# Fitting a nanobody to the loops of an imine deaminase

The target was a reactive intermediate/imine deaminase from Actinomycetes, and the sequence used here may represent one domain of the protein. The site was a patch of loops that combined acidic side chains with small residues such as alanine, glycine and proline.

Target sequence: MPRQQISTDLAPSPAGPYSQAIAANGFLYTAGQTPHDPATGDTIGTTIEEQTAQTMKNLAAVLGAHGLNFSHVVKATVHLHHPGRDFAGFNAAYAEFVEAPYPARTTVGSFLGDFLVEIDVVAAIP

The binder was a nanobody (VHH) with this starting sequence: EVQLVESGGGLVQPGGSLRLSCAASGFTFNIRTWIGWVRRAPGKGEELVARTLASGIDTYYADSVKGRFTISADISKNTAYLQMNSLRVEDTAVYYCARVRKKRKDDFSFDIWGQGTLVTVSS

The predicted pose of the binder on its target:
Amino acid sequence: MPRQQISTDLAPSPAGPYSQAIAANGFLYTAGQTPHDPATGDTIGTTIEEQTAQTMKNLAAVLGAHGLNFSHVVKATVHLHHPGRDFAGFNAAYAEFVEAPYPARTTVGSFLGDFLVEIDVVAAIP
Amino acid sequence: EVQLVESGGGLVQPGGSLRLSCAASGFTFNIRTWIGWVRRAPGKGEELVARTLASGIDTYYADSVKGRFTISADISKNTAYLQMNSLRVEDTAVYYCARVRKKRKDDFSFDIWGQGTLVTVSS
């Protein structure tokens, strides 16, 4: 079996037919993480900075379930509900979790309903 | 003012059906919300009857109710439900809706409780 499912109680449970992450062919691919509390499902924070921080904590938990951290991330895909308004605040909060050399990144606008940011990543497994 | 309010309880004959509702206010369900039903029968402690993610993907039932009860949620109505079929006298209890707080490793607790609704199953 070339694919390995990654699961942790330290990130929000999947809310549909998907895994929190899949490891395959030397890479780990996460589902989109959101600013929700792993325990309750509540959105954490009202600002883009607060919600980015929670989203990055949830990503860290998924990466950590496979012994990885943000230094292993090679690609990030970022969805912002309000890209014009929130790009600067997003970058400031995101920067607290990553260090050079930075992942490749796509940042786009998307309708997310009642939360501000969703991020998925691809990490290289050493 | 965070509240859960149950309704739909009552007196029913064995073999009958009831549908309990649990309306939330002061907070909003989403697909990641955990909700559950707990009952307290006379002379017994609390029993977790069912819990679910509001999406329906991860659902638990107590052995005593499997195949007879169905938990669900309608996020658009901010309401959870317990469909109770093939009711038995031993299902007589006060039924409480609760928001489930999932801790690590299948450990859970309840952080918002309803007032309860009485279900009596009797001839």

Residues are numbered sequentially along each chain, not by an antibody scheme. Every structure and every verdict on binding below came from computation, with no experimental measurement behind it.

In the starting model, all three of the nanobody's binding loops reached the site. CDR1 lay against the target's A15, H36 and G41, and CDR2 covered its A15 and G16. CDR3, rich in lysine and arginine, met target residues D9, S13, A39, T40 and D42.

A script chose the mutations. Each mutant was built on the best design so far, called the incumbent, and was compared with it. Mutations were carried forward only when the mutant became the new incumbent.

## CDR3 beside the target's D9

The first mutant was K102R. The binder's K102 formed a salt bridge with the target's D9, a hydrogen bond to S13 and a backbone-to-backbone hydrogen bond with A39. Predicted binding was about the same, so the starting design remained the incumbent. Arginine kept all of these interactions and also rested against D9. Either long, positive side chain seemed able to do the job.

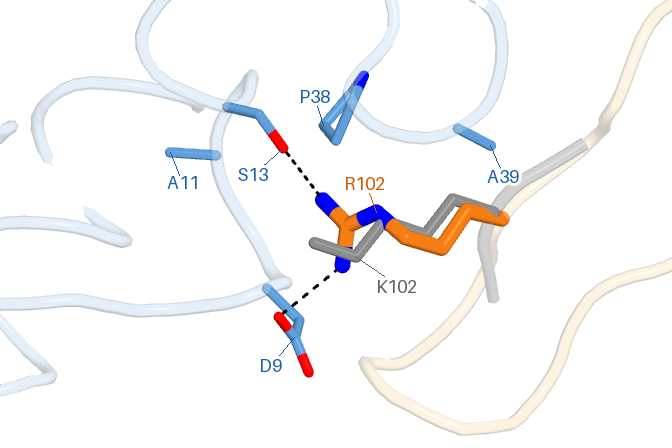
K102R near target residues D9, A11, S13, P38 and A39, with the old side chain in gray, the new one in orange and the target's residues in blue. Only one of the repeated predictions is pictured each time, with dashes for its possible hydrogen bonds; the text goes by what most predictions agree on, which may be fewer bonds.

## CDR1 and CDR3 around the target's A15 and A39

I31Q put a polar amide in place of a CDR1 isoleucine that sat against the target's A15. The mutation was expected to leave affinity essentially unchanged, and it was not kept. The mutant could not be placed reliably on the target, so its contacts were unknown, but the result suggested that isoleucine itself was dispensable here.

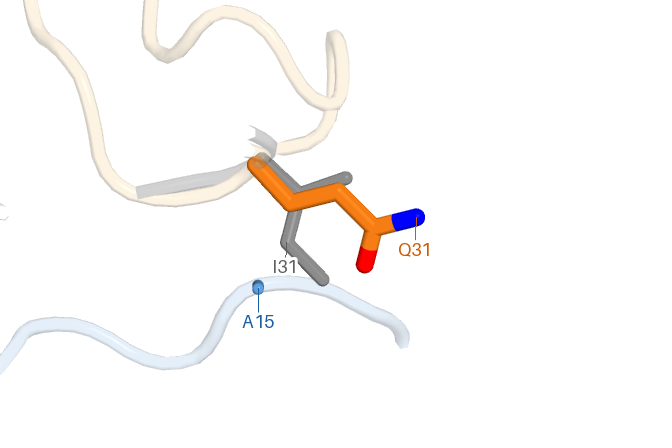
I31Q beside the target's A15.

W34S swapped a large CDR1 aromatic for a small polar residue. The tryptophan had only grazed the target's S13, A39 and T40. This mutant was predicted to bind worse, and it gave no dependable bound structure. Such faint contacts hardly explained the loss, although the ring may have helped to support the binder's own loops.

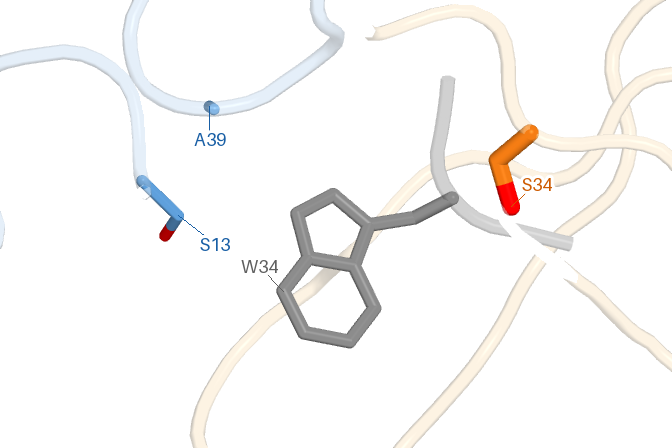
W34S with target residues S13 and A39.

In CDR3, V100Y enlarged a valine that was just within reach of the target's A39. The change was expected to reduce affinity. Where the tyrosine ended up was uncertain. One possibility was that a rigid ring with a polar tip fitted poorly near the base of the loop.

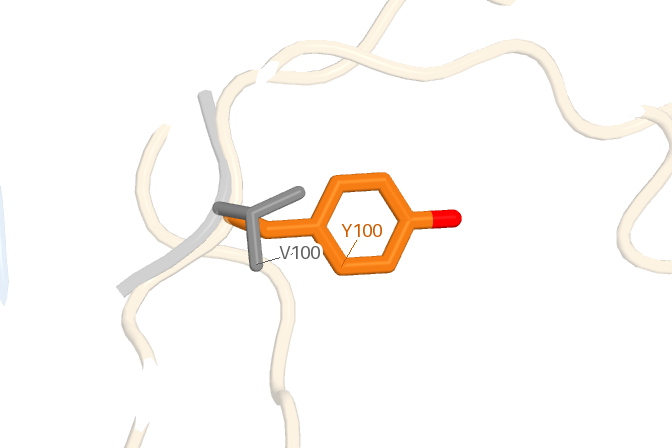
V100Y, with no target residue close enough to be drawn.

W34N replaced the tryptophan that skimmed the target's S13, A39 and T40 with asparagine. The prediction was for worse binding, and no trustworthy arrangement of the complex emerged. Serine and asparagine both lack tryptophan's broad hydrophobic surface, so the two results were consistent with a structural need for bulk at this position.

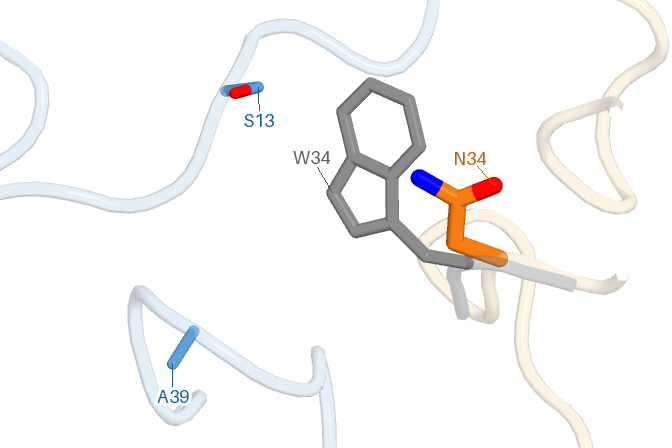
W34N with target residues S13 and A39.

I31F exchanged the isoleucine lying on the target's A15 for an aromatic ring. The mutant was predicted to bind about as well as the incumbent, which stayed in place. The phenylalanine only brushed A15, while over in CDR3 the binder's R104 settled against the target's D9. With glutamine and phenylalanine both tolerated, position 31 looked fairly indifferent to side-chain chemistry.

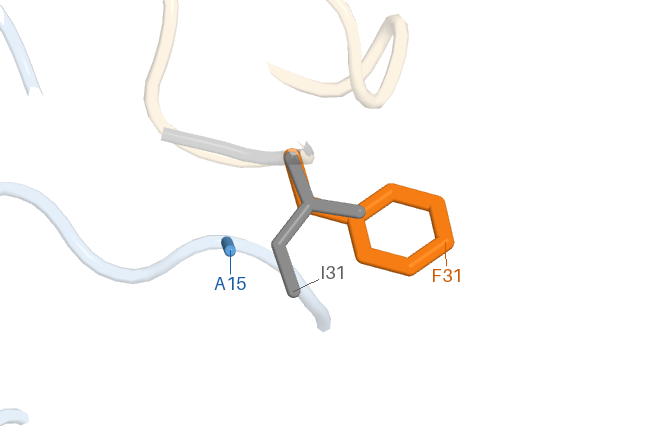
I31F beside the target's A15.

K102R/K105E changed two CDR3 lysines together. K102 bonded with the target's D9, S13 and A39, and K105 made a hydrogen bond to D9 through its backbone. The pair was expected to reduce affinity, and the model was too uncertain to show new contacts. Because K102R alone had been neutral, suspicion fell on K105E, either by itself or in combination. A backbone hydrogen bond does not require lysine, but reversing the charge near an aspartate could have introduced repulsion.

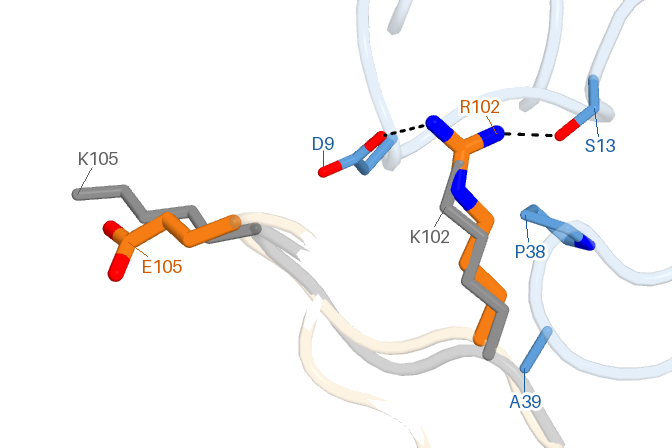
K102R/K105E with target residues D9, S13, P38 and A39.

## CDR1 and CDR2 around the target's H36 and A15

R32Q shortened and neutralized a CDR1 arginine that leaned on the target's H36. The mutant was predicted to bind worse. Its position on the target was unresolved, but glutamine may have offered too little surface to replace arginine's long chain and flat guanidinium group.

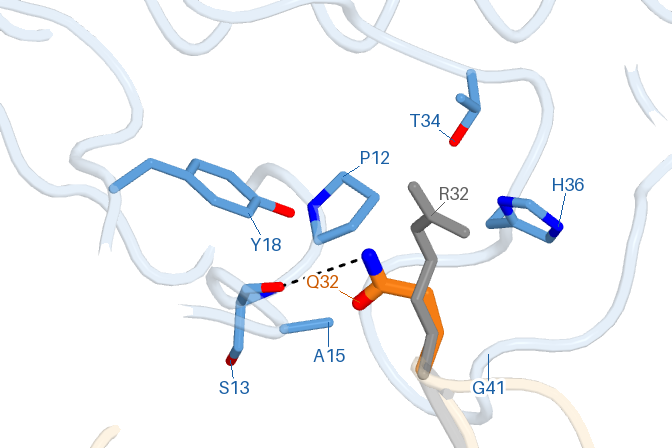
R32Q among target residues P12, S13, A15, Y18, T34, H36 and G41.

R32F replaced the same arginine, beside the target's H36, with phenylalanine. This mutant was predicted to bind better and became the incumbent. The ring kept the contact with H36 and also packed against the target's P12 and A15.

Proline, alanine and the face of a histidine ring all make good neighbors for an aromatic side chain. Arginine had formed no salt bridge with the target here, yet swapping it for neutral glutamine had been unfavorable. The gain therefore probably came from the shape and nonpolar surface of phenylalanine more than from the loss of charge.

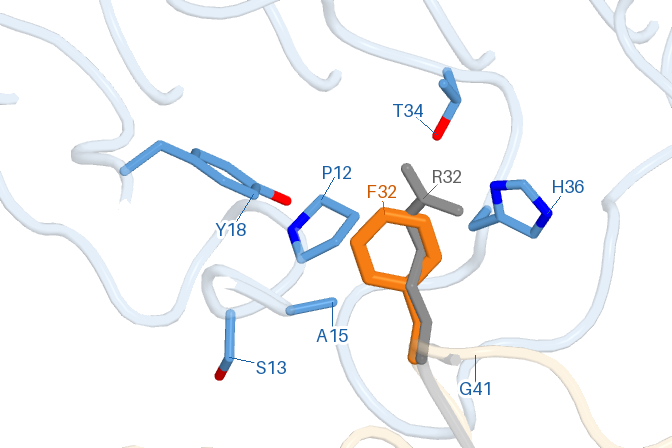
R32F among target residues P12, S13, A15, Y18, T34, H36 and G41.

I57A trimmed a CDR2 isoleucine that covered the target's A15 and G16. The mutation was expected to enhance affinity, and it joined R32F in the incumbent. Alanine still touched A15 but no longer reached G16. A lost contact did not itself explain an improvement, though a smaller side chain may have let CDR2 sit more comfortably against the target's backbone.

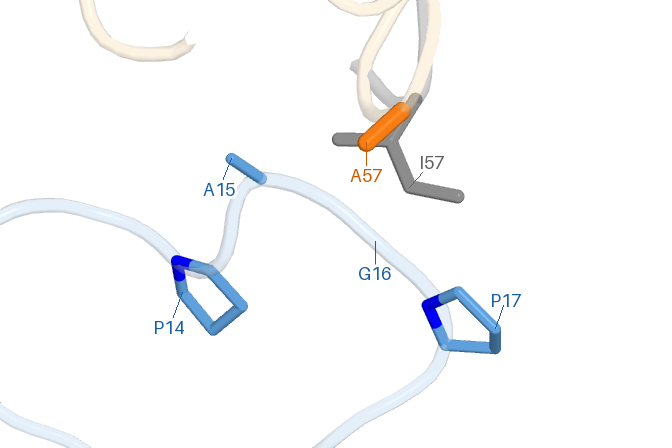
I57A with target residues P14, A15, G16 and P17.

## The flanks of CDR1 and CDR3

F29L/V100L placed leucine in two loops. In CDR1, F29 had no consistent contact with the target, and in CDR3, V100 made only a glancing one with A39. The double mutant was predicted to bind better, so both mutations were carried forward alongside R32F and I57A.

L29 still made no steady contact, and L100 lightly touched the target's A39 and T40. These small differences did little to explain the gain, which may have arisen from packing within the binder. Neither mutation was tested alone, so neither could be given the credit. Position 100 did at least accommodate leucine in this setting, whereas tyrosine had been unfavorable in the starting design.

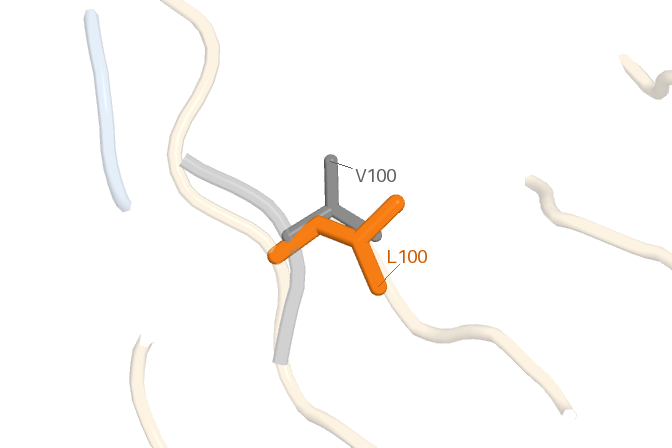
V100L, with no target residue near enough to be drawn.

## Along the target's loop from H36 to D42

F32P put proline in place of the binder's ring that lay against the target's P12, A15 and H36. A large reduction in affinity was expected, and the complex could not be modelled with confidence. Proline removes the aromatic surface and also restricts the backbone, so the mutation may have both cost packing and distorted CDR1.

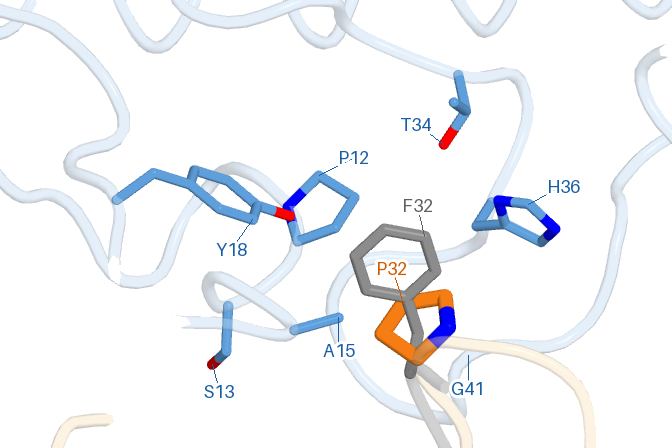
F32P among target residues P12, S13, A15, Y18, T34, H36 and G41.

R99K altered a CDR3 arginine that rested on the target's T40 and formed a salt bridge with D42. Predicted affinity was about level, and the incumbent kept its arginine. Lysine preserved the salt bridge without the T40 packing. Elsewhere, the binder's R101 lost its contact with the target's A39, and the binder's D111 came close to the like-charged D42 of the target. That these shifts made so little difference suggested that the charge pair was the main contribution of position 99.

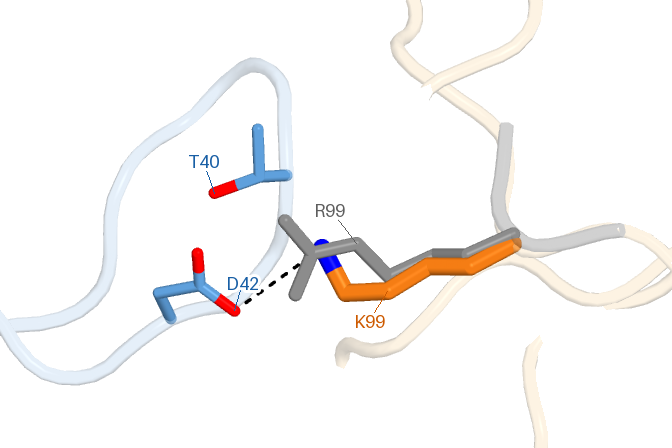
R99K with target residues T40 and D42.

F32Q/R104Q introduced glutamine in both CDR1 and CDR3. The binder's F32 had nestled against the target's P12, A15 and H36, while R104 had scarcely reached D9. This mutant was predicted to bind far worse.

Q32 made a hydrogen bond to the backbone of the target's S13 and touched H36 and G41, but the packing on P12 and A15 was gone. Q104 remained at the fringe of D9. Other results at position 32 made the missing ring the likelier cause, with a new hydrogen bond apparently unable to compensate. The mutations were not separated, however, and removing a positive charge near D9 could also have contributed.

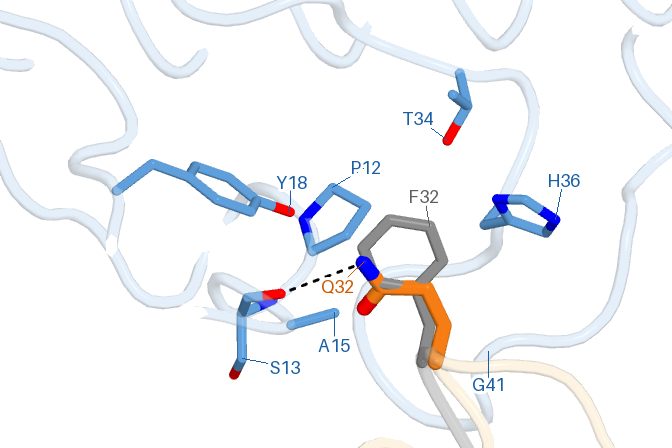
F32Q among target residues P12, S13, A15, Y18, T34, H36 and G41.

R99Y substituted tyrosine for the arginine that contacted the target's T40 and paired with D42. It was expected to reduce affinity sharply, and no reliable binding geometry was found. Tyrosine has no positive charge to offer an aspartate. Since lysine had been tolerated, loss of the salt bridge was the simplest reading, although the ring may also have fitted badly.

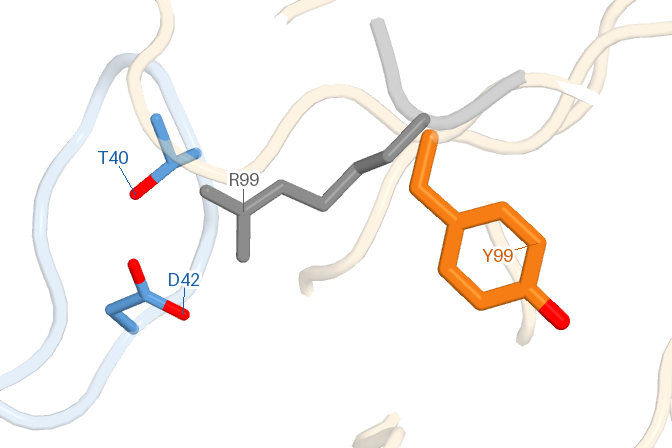
R99Y laid onto the earlier design's pose, with target residues T40 and D42.

F32T brought a short, branched side chain to the position where phenylalanine met the target's P12, A15 and H36. The mutant was predicted to bind much worse, with its placement left in doubt. Threonine was probably too small to span those residues. It constrains the backbone far less than proline does, so this result strengthened the case that the ring itself mattered.

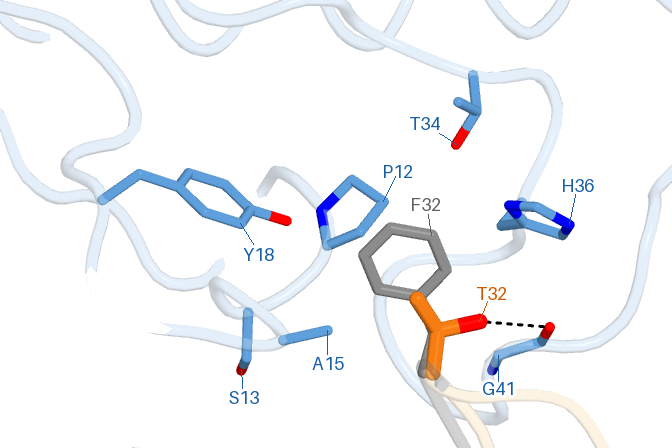
F32T among target residues P12, S13, A15, Y18, T34, H36 and G41.

T33W greatly enlarged a CDR1 threonine that made only marginal contact with the target's T40 and G41. The expected result was a steep reduction in affinity. Tryptophan nevertheless lay against G41 and formed a hydrogen bond to the target's D42, so the contacts alone did not account for the outcome. Its bulk may have crowded the interface or disturbed the pairing of D42 with the binder's R99.

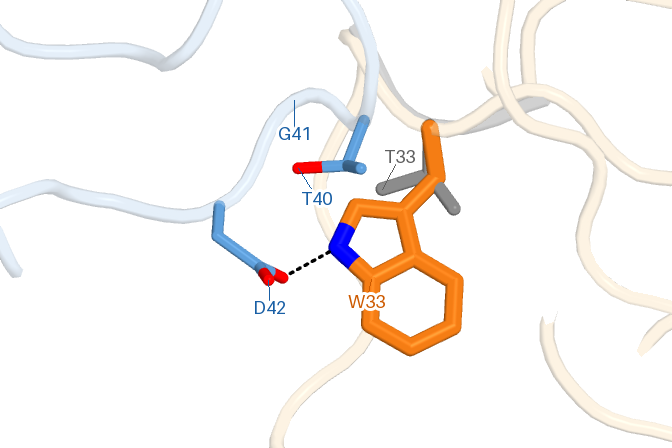
T33W with target residues T40, G41 and D42.

## The whole interface

The best design overall was F29L/R32F/I57A/V100L. It was predicted to bind far better than the starting nanobody, and confidence in its modelled interface was moderate.

Final sequence: EVQLVESGGGLVQPGGSLRLSCAASGFTLNIFTWIGWVRRAPGKGEELVARTLASGADTYYADSVKGRFTISADISKNTAYLQMNSLRVEDTAVYYCARLRKKRKDDFSFDIWGQGTLVTVSS

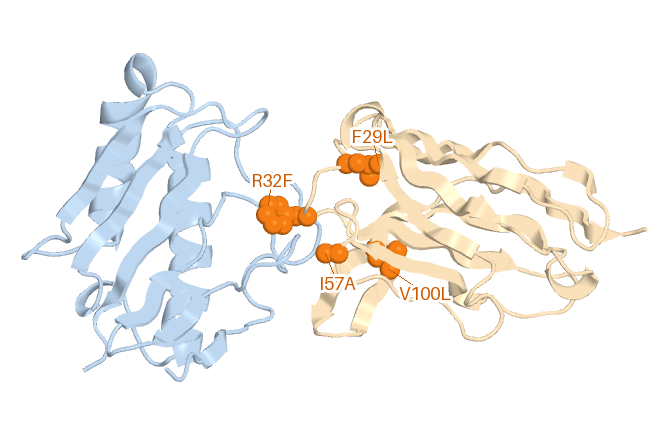
The whole final complex, with the target in pale blue, the binder in pale orange and the side chains that differ from the start as orange spheres.

The predictions favored a binder that brought an aromatic ring to the target's P12, A15 and H36 and positive charges to its aspartates. Phenylalanine was the best residue tried at binder position 32. Either arginine or lysine served at position 99, opposite the target's D42, and at position 102, opposite D9. The binder's N30 and S55 added hydrogen bonds to the target's backbone, and R101 lay on the target's A39 and T40, but these positions were never varied.

Around that core, the models preferred a small alanine at binder position 57, the existing tryptophan at 34, and leucines at 29 and 100 taken as a pair. Position 31 accepted aliphatic, aromatic and polar side chains alike.

The changes to avoid, on these predictions, were proline, threonine or glutamine at 32, small polar residues at 34, tryptophan at 33, and tyrosine at 99 or 100. An acidic residue at 105 was probably also unfavorable, in keeping with a site that appeared to suit a positively charged CDR3.